The target is a bacterial polymerase nucleotidyl transferase domain-containing protein.

Target sequence: MSIMSDMFKKAVLQKLQEHREALRQVYGVQSLILFGSVARSTANPTSNVDLFVTFAEPATFDQYMNLKFHLEDLLQCSVDLVTKGAVRPHIMPKIEREGVHAA

Starting nanobody, numbered sequentially along the chain: QVQLQESGGGLVQAGGSLRLSCKASGIILSIYSVTWYRQAPGKERELVALIVSRRPPITVDSVKGRFTISRDNVQNTVYLEMNNLKPEDTAVYYCNADIVRRGERYWGQGTQVTVSS

Co-folded model of the target and the binder:
Amino acid sequence: MSIMSDMFKKAVLQKLQEHREALRQVYGVQSLILFGSVARSTANPTSNVDLFVTFAEPATFDQYMNLKFHLEDLLQCSVDLVTKGAVRPHIMPKIEREGVHAA
Amino acid sequence: QVQLQESGGGLVQAGGSLRLSCKASGIILSIYSVTWYRQAPGKERELVALIVSRRPPITVDSVKGRFTISRDNVQNTVYLEMNNLKPEDTAVYYCNADIVRRGERYWGQGTQVTVSS
């Protein structure tokens, strides 16, 4: 754990929060929750950014993939984008316990 | 030394057009996420348009069809072309360039756009 990991977490959250309206309007994002090593401030420079997404309407495959690629370009990191319909039951408690509302 | 310089603002009548420029020095803008924000008096700063890497540009609904963001890599400049301007578009417009992973974040000083009714 380092000050750099905490600074990265804050930068990710700030960027996603600033882009909340664009994410909602273009990709139909209702909410984004940051979890995993970035949320815990234990990430290293090669860590993926783990995001749990809820869409306002059921998302198509193309919509999901376009959002994932957009987030990867926006953050310039690999993004693991988890949807409500694809999340395994044991992952939900982890998201609830450590998740930080990003957008 | 990194600088972003916005220009192209001014006073224009409703229905008019302006083209804002965000020229960078000290960085190569094409590798940055570039976003135009605006802030009207007494309001929170809001995102207007962005261009990320090679992806299609994005504009928010309130300006969709009226504003276009584009990039000129030779001039190291990002533009915001604003058409059919309305009084509610009156604000200071800011250019932002960042790379979140690298902790790099740069802002211009802003350019005033005033749309008279």

All structures and binding effects described here are computed rather than measured.

## Step 1: position 55

The change is R to Y at position 55, in CDR2. The binder's R55 forms a salt bridge with the target's D73 and a hydrogen bond to the backbone of F69. With tyrosine installed, the nanobody is predicted to be an inferior binder. Y55 lies against both residues but makes neither polar interaction, which probably explains the loss. The starting sequence remains the working design.

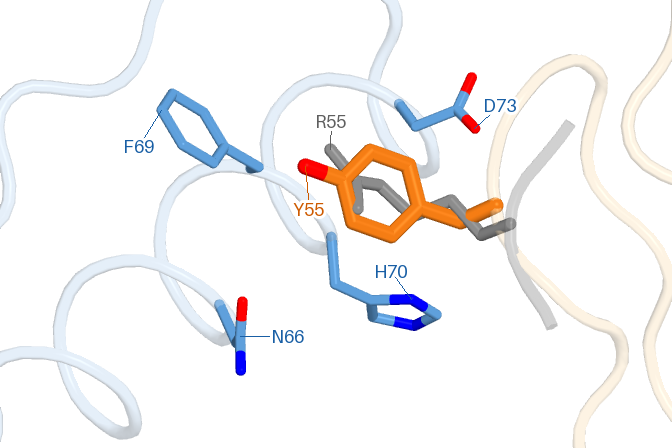
R to Y at position 55 near target N66, F69, H70 and D73, with the old side chain gray, the new one orange and target residues blue. Dashes in these pictures mark polar contacts in a single prediction; the text follows the consensus of the predictions, so the two can differ.

## Step 2: position 99

The change is I to N at position 99, in CDR3, where isoleucine rests against the target's Q76. Following this change, the target is expected to be bound better. N99 also rests on Q76, but elsewhere the binder's S33 gains a hydrogen bond to target K15, its D98 nears the like-charged E18, and its R101 loses contacts with P45 and C77. These mixed shifts offer no clear cause. N99 enters the working design.

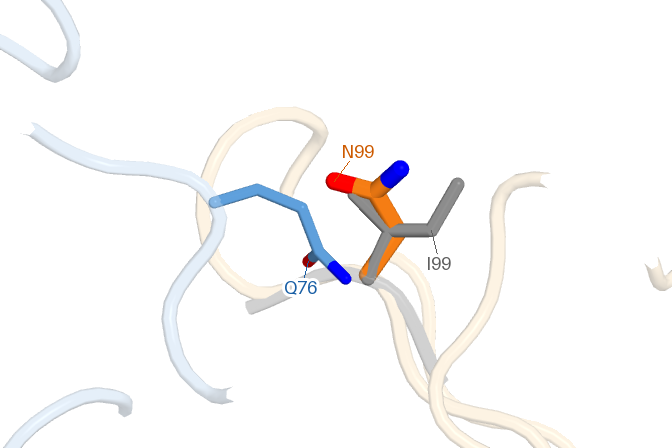
I to N at position 99, with target Q76.

## Step 3: position 99

The change is N to S at position 99, replacing the asparagine that leans on target Q76. Against the working design, serine is predicted to leave the nanobody a poorer binder. Yet S99 hydrogen-bonds to Q76, as do the binder's R102 and the backbone of I31. The added bonds may not make up for a shorter side chain. N99 stays.

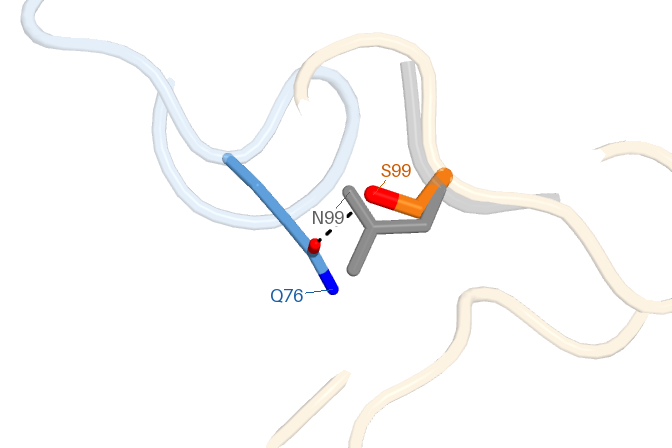
N to S at position 99, with target Q76.

## Step 4: position 101

The change is R to S at position 101, in CDR3. R101 touches the target's Q76 and makes a backbone-to-backbone hydrogen bond with L75. When modeled, the change appears to leave binding about the same. S101 still touches Q76 and hydrogen-bonds to its backbone, suggesting that neither length nor charge is essential here. The working design keeps R101.

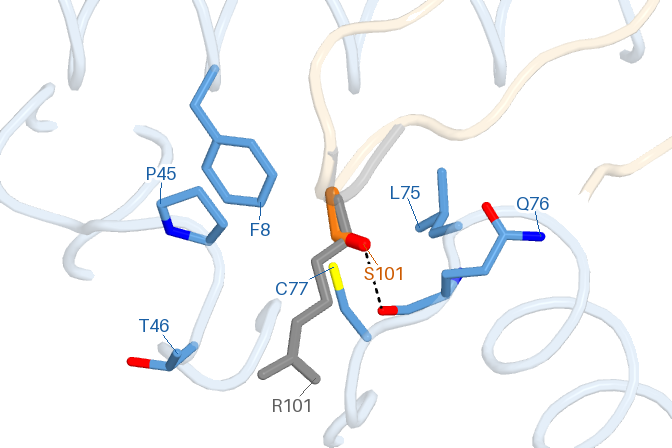
R to S at position 101, with target F8, P45, T46, L75, Q76 and C77.

## Step 5: position 33

The change is S to Y at position 33, in CDR1, where serine hydrogen-bonds to the target's K15. With this change, predicted affinity falls sharply. No reliable binding arrangement emerges, so the new contacts are unknown. Tyrosine retains a hydroxyl, but its ring is probably too bulky for the space beside K15. S33 stays.

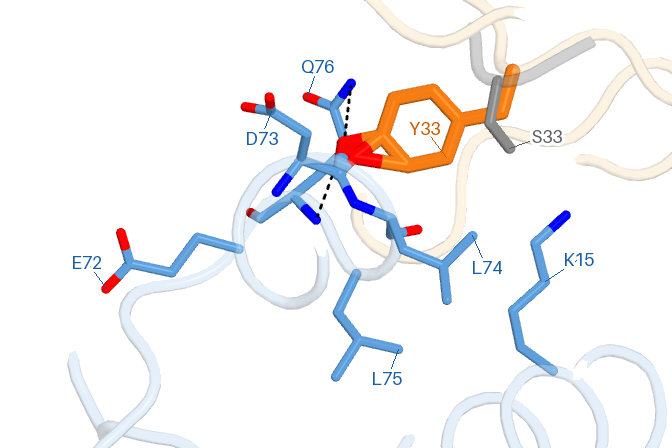
S to Y at position 33, with target K15, E72, D73, L74, L75 and Q76.

## Step 6: position 50

The change is L to K at position 50, in CDR2, where leucine sits against the target's H19. Owing to this change, the modeled complex weakens greatly, and the nanobody cannot be placed with confidence. Lysine probably brings a charge into a partly buried spot better suited to a hydrophobic side chain. L50 is retained.

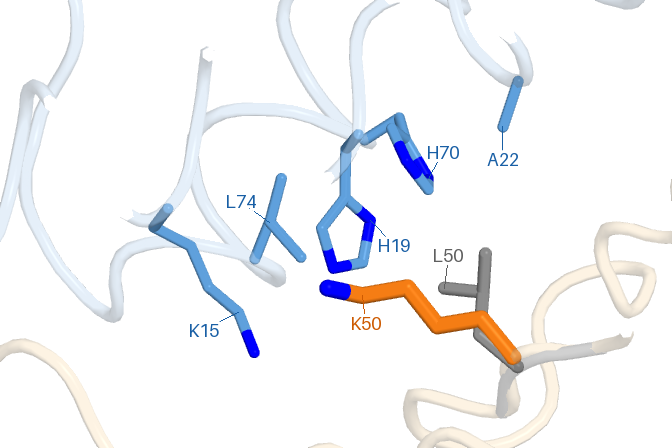
L to K at position 50, overlaid on the working design's pose, with target K15, H19, A22, H70 and L74.

## Step 7: position 98

The change is D to K at position 98, in CDR3. D98 forms a salt bridge with the target's K15, while also lying near the acidic E18. With lysine installed, the nanobody is predicted to be a far inferior binder, with no dependable position on the target. Losing the bridge to K15 likely outweighs any attraction to E18. D98 stays.

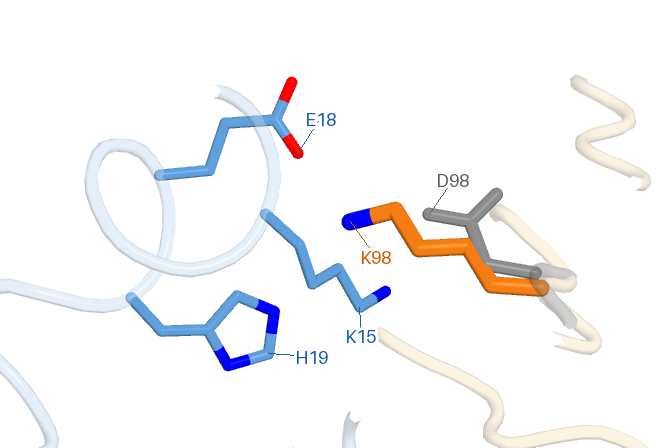
D to K at position 98, overlaid on the working design's pose, with target K15, E18 and H19.

## Step 8: position 105

The change is R to W at position 105, in CDR3. R105 forms a salt bridge with the target's E18, though it is close to the positive K15. Following this change, the target is expected to be bound far worse. W105 makes no lasting contact with the target, so the ring apparently offers nothing to replace the ion pair. R105 is kept.

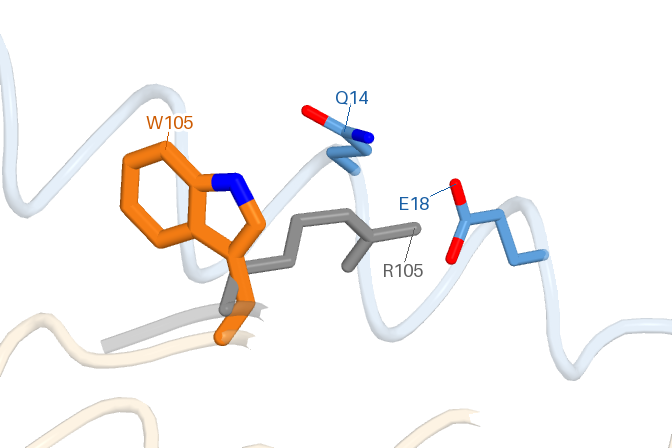
R to W at position 105, with target Q14 and E18.

## Step 9: position 98

The change is D to W at position 98, exchanging the acidic partner of target K15 for a large aromatic residue. Against the working design, this is predicted to leave a much poorer binder. The model finds no convincing complex. An aromatic ring can stack against lysine, but here that seems no substitute for a salt bridge. D98 remains.

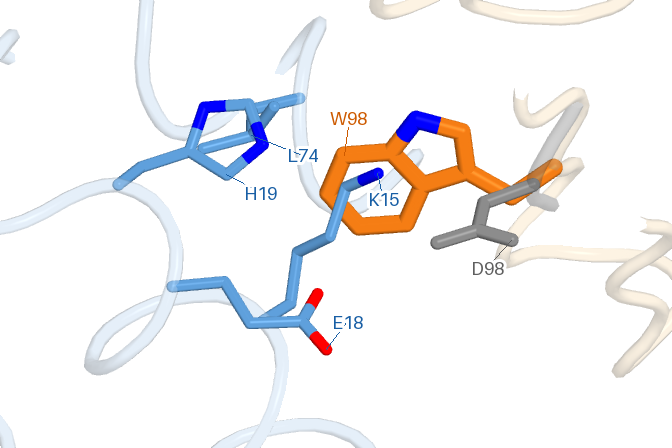
D to W at position 98, overlaid on the working design's pose, with target K15, E18, H19 and L74.

## Step 10: position 99

The change is N to L at position 99, where asparagine touches target Q76. In the model, it appears to leave binding essentially unaffected. L99 also touches Q76. The binder's N96 replaces S33 in hydrogen-bonding to target K15, and its R101 regains P45 and C77. Leucine resembles asparagine in outline, whereas isoleucine branches closer to the backbone, so shape may matter more than polarity. N99 is retained.

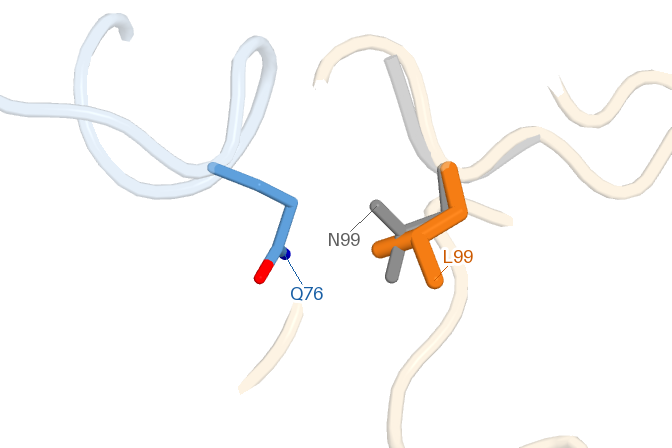
N to L at position 99, with target Q76.

## Step 11: position 98

The change is D to N at position 98, which preserves the shape of the residue paired with target K15 but removes its charge. With this change, affinity is expected to drop steeply, and the binding geometry becomes uncertain. Because asparagine is so close in size, the result points to the negative charge itself as what matters. D98 stays.

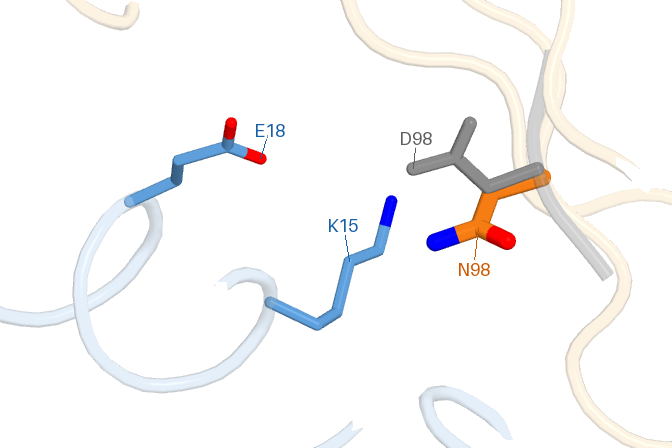
D to N at position 98, overlaid on the working design's pose, with target K15 and E18.

## Step 12: position 100

The change is V to H at position 100, in CDR3. V100 nestles among the target's F8, A11, V12, K15 and L75, and its backbone hydrogen-bonds to Q76. Owing to the change, the predicted complex weakens severely, leaving no trustworthy arrangement. Histidine is probably too large and polar for this mostly hydrophobic pocket. V100 is kept.

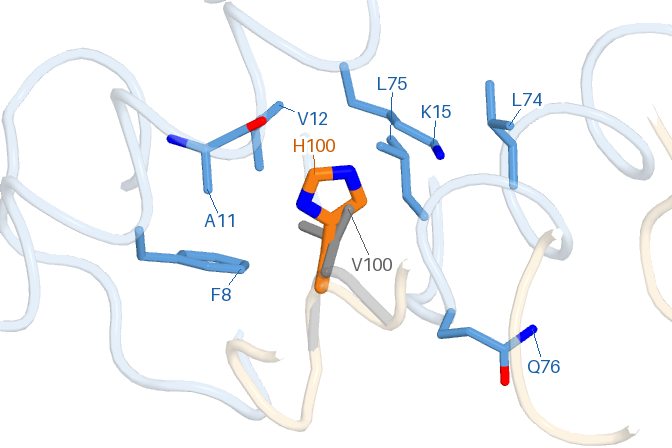
V to H at position 100, with target F8, A11, V12, K15, L74, L75 and Q76.

## Step 13: position 98

The change is D to V at position 98, putting a small hydrophobic residue in place of the aspartate that pairs with target K15. With valine installed, the nanobody is predicted to bind far more weakly, and its placement is unresolved. Like lysine, tryptophan and asparagine, valine lacks the negative charge, the simplest explanation for all these results. D98 remains.

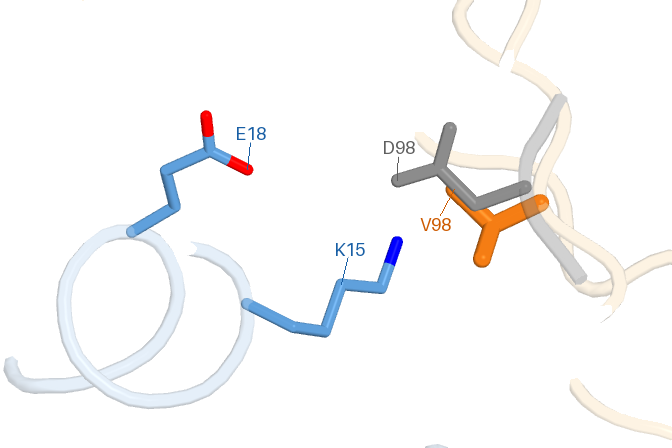
D to V at position 98, overlaid on the working design's pose, with target K15 and E18.

## Step 14: position 52

The change is V to R at position 52, in CDR2, where valine contacts the target's D73 and L74. Following this change, the target is expected to be bound much less well. No credible docking emerges. Although arginine could in principle pair with D73, it is probably too long for a site this close to the target's helix. V52 stays.

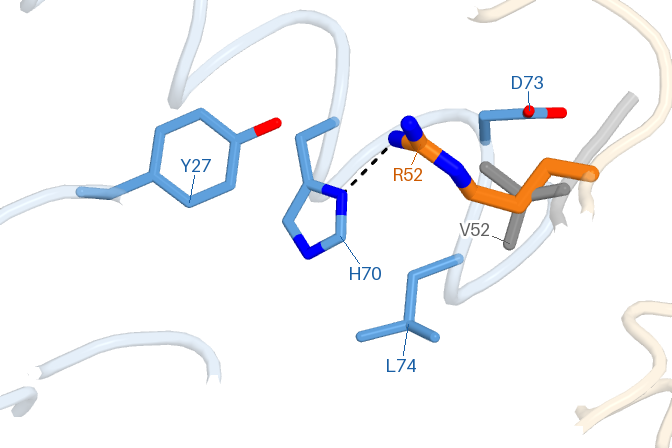
V to R at position 52, with target Y27, H70, D73 and L74.

## Step 15: position 99

The change is N to G at position 99, removing the side chain that rests on target Q76. Against the working design, glycine is predicted to leave a far poorer binder. G99 only grazes Q76. The binder's S33 loses target K15 and its S53 loses D73, although I31, I58 and R101 gain contacts. Reduced packing and a more flexible loop are plausible causes. N99 is kept.

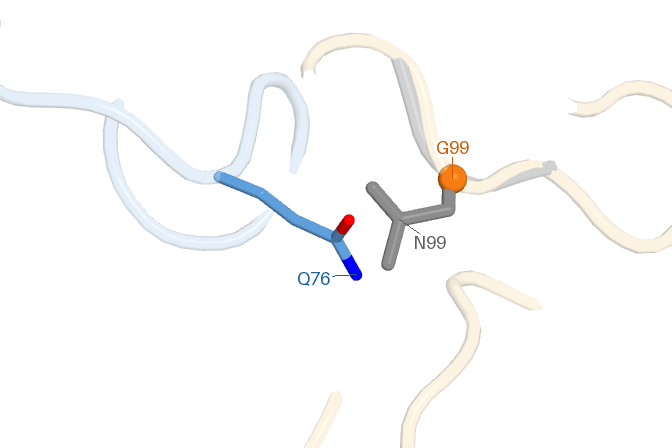
N to G at position 99, with target Q76.

## Step 16: position 101

The change is R to K at position 101, where arginine touches target Q76 and bonds to L75 through the backbone. As modeled, it appears to have little effect on binding. K101 lies along the target's P45, Q76 and C77. Together with the serine result, this suggests a tolerant position. R101 stays.

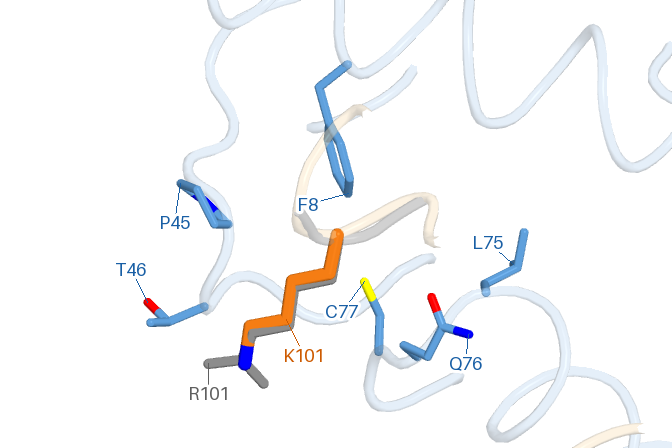
R to K at position 101, with target F8, P45, T46, L75, Q76 and C77.

## Step 17: position 52

The change is V to T at position 52, swapping a methyl for a hydroxyl on the residue touching target D73 and L74. With this change, predicted affinity rises greatly. T52 hydrogen-bonds to D73, as do the backbones of the binder's S53 and R54, and R54 adds a salt bridge. Threonine keeps valine's size and probably helps the loop gather around the carboxylate. T52 enters the working design.

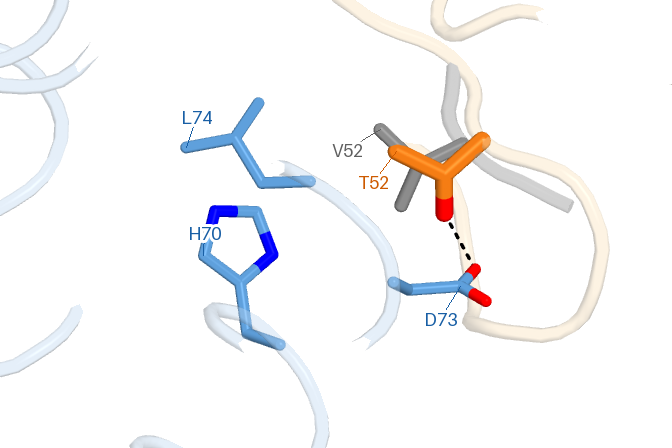
V to T at position 52, with target H70, D73 and L74.

## What the target favors

The best design overall carries I to N at position 99 and V to T at position 52. It is predicted to bind far better than the starting nanobody, with a confidently modeled interface.

Final sequence: QVQLQESGGGLVQAGGSLRLSCKASGIILSIYSVTWYRQAPGKERELVALITSRRPPITVDSVKGRFTISRDNVQNTVYLEMNNLKPEDTAVYYCNADNVRRGERYWGQGTQVTVSS

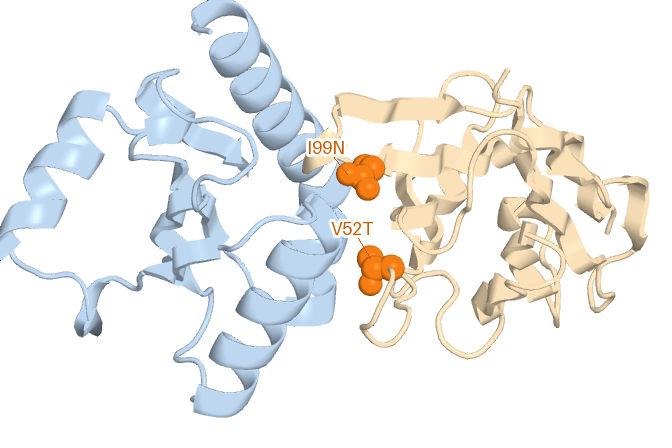
The final complex, with the target pale blue, the binder pale orange and side chains that differ from the start as orange spheres.

The predictions favor a binder that satisfies the target's charged residues. Target D73 is best served by a compact hydrogen-bond donor at binder position 52, supported by the CDR2 backbone and R54, with arginine preferred to tyrosine at 55. Target K15 calls for a negative charge at binder position 98, and target E18 for a positive one at 105.

They also favor close hydrophobic fits, with the binder's V100 in the pocket around target A11, V12 and L75, and its L50 against H19. Beside target Q76, binder position 99 does best with a medium side chain shaped like asparagine or leucine, while 101 accepts arginine, lysine or serine. The changes to avoid are those that add bulk at 33, 52 or 100, put a charge at 50, shrink 99, or remove the charge at 98 or 105.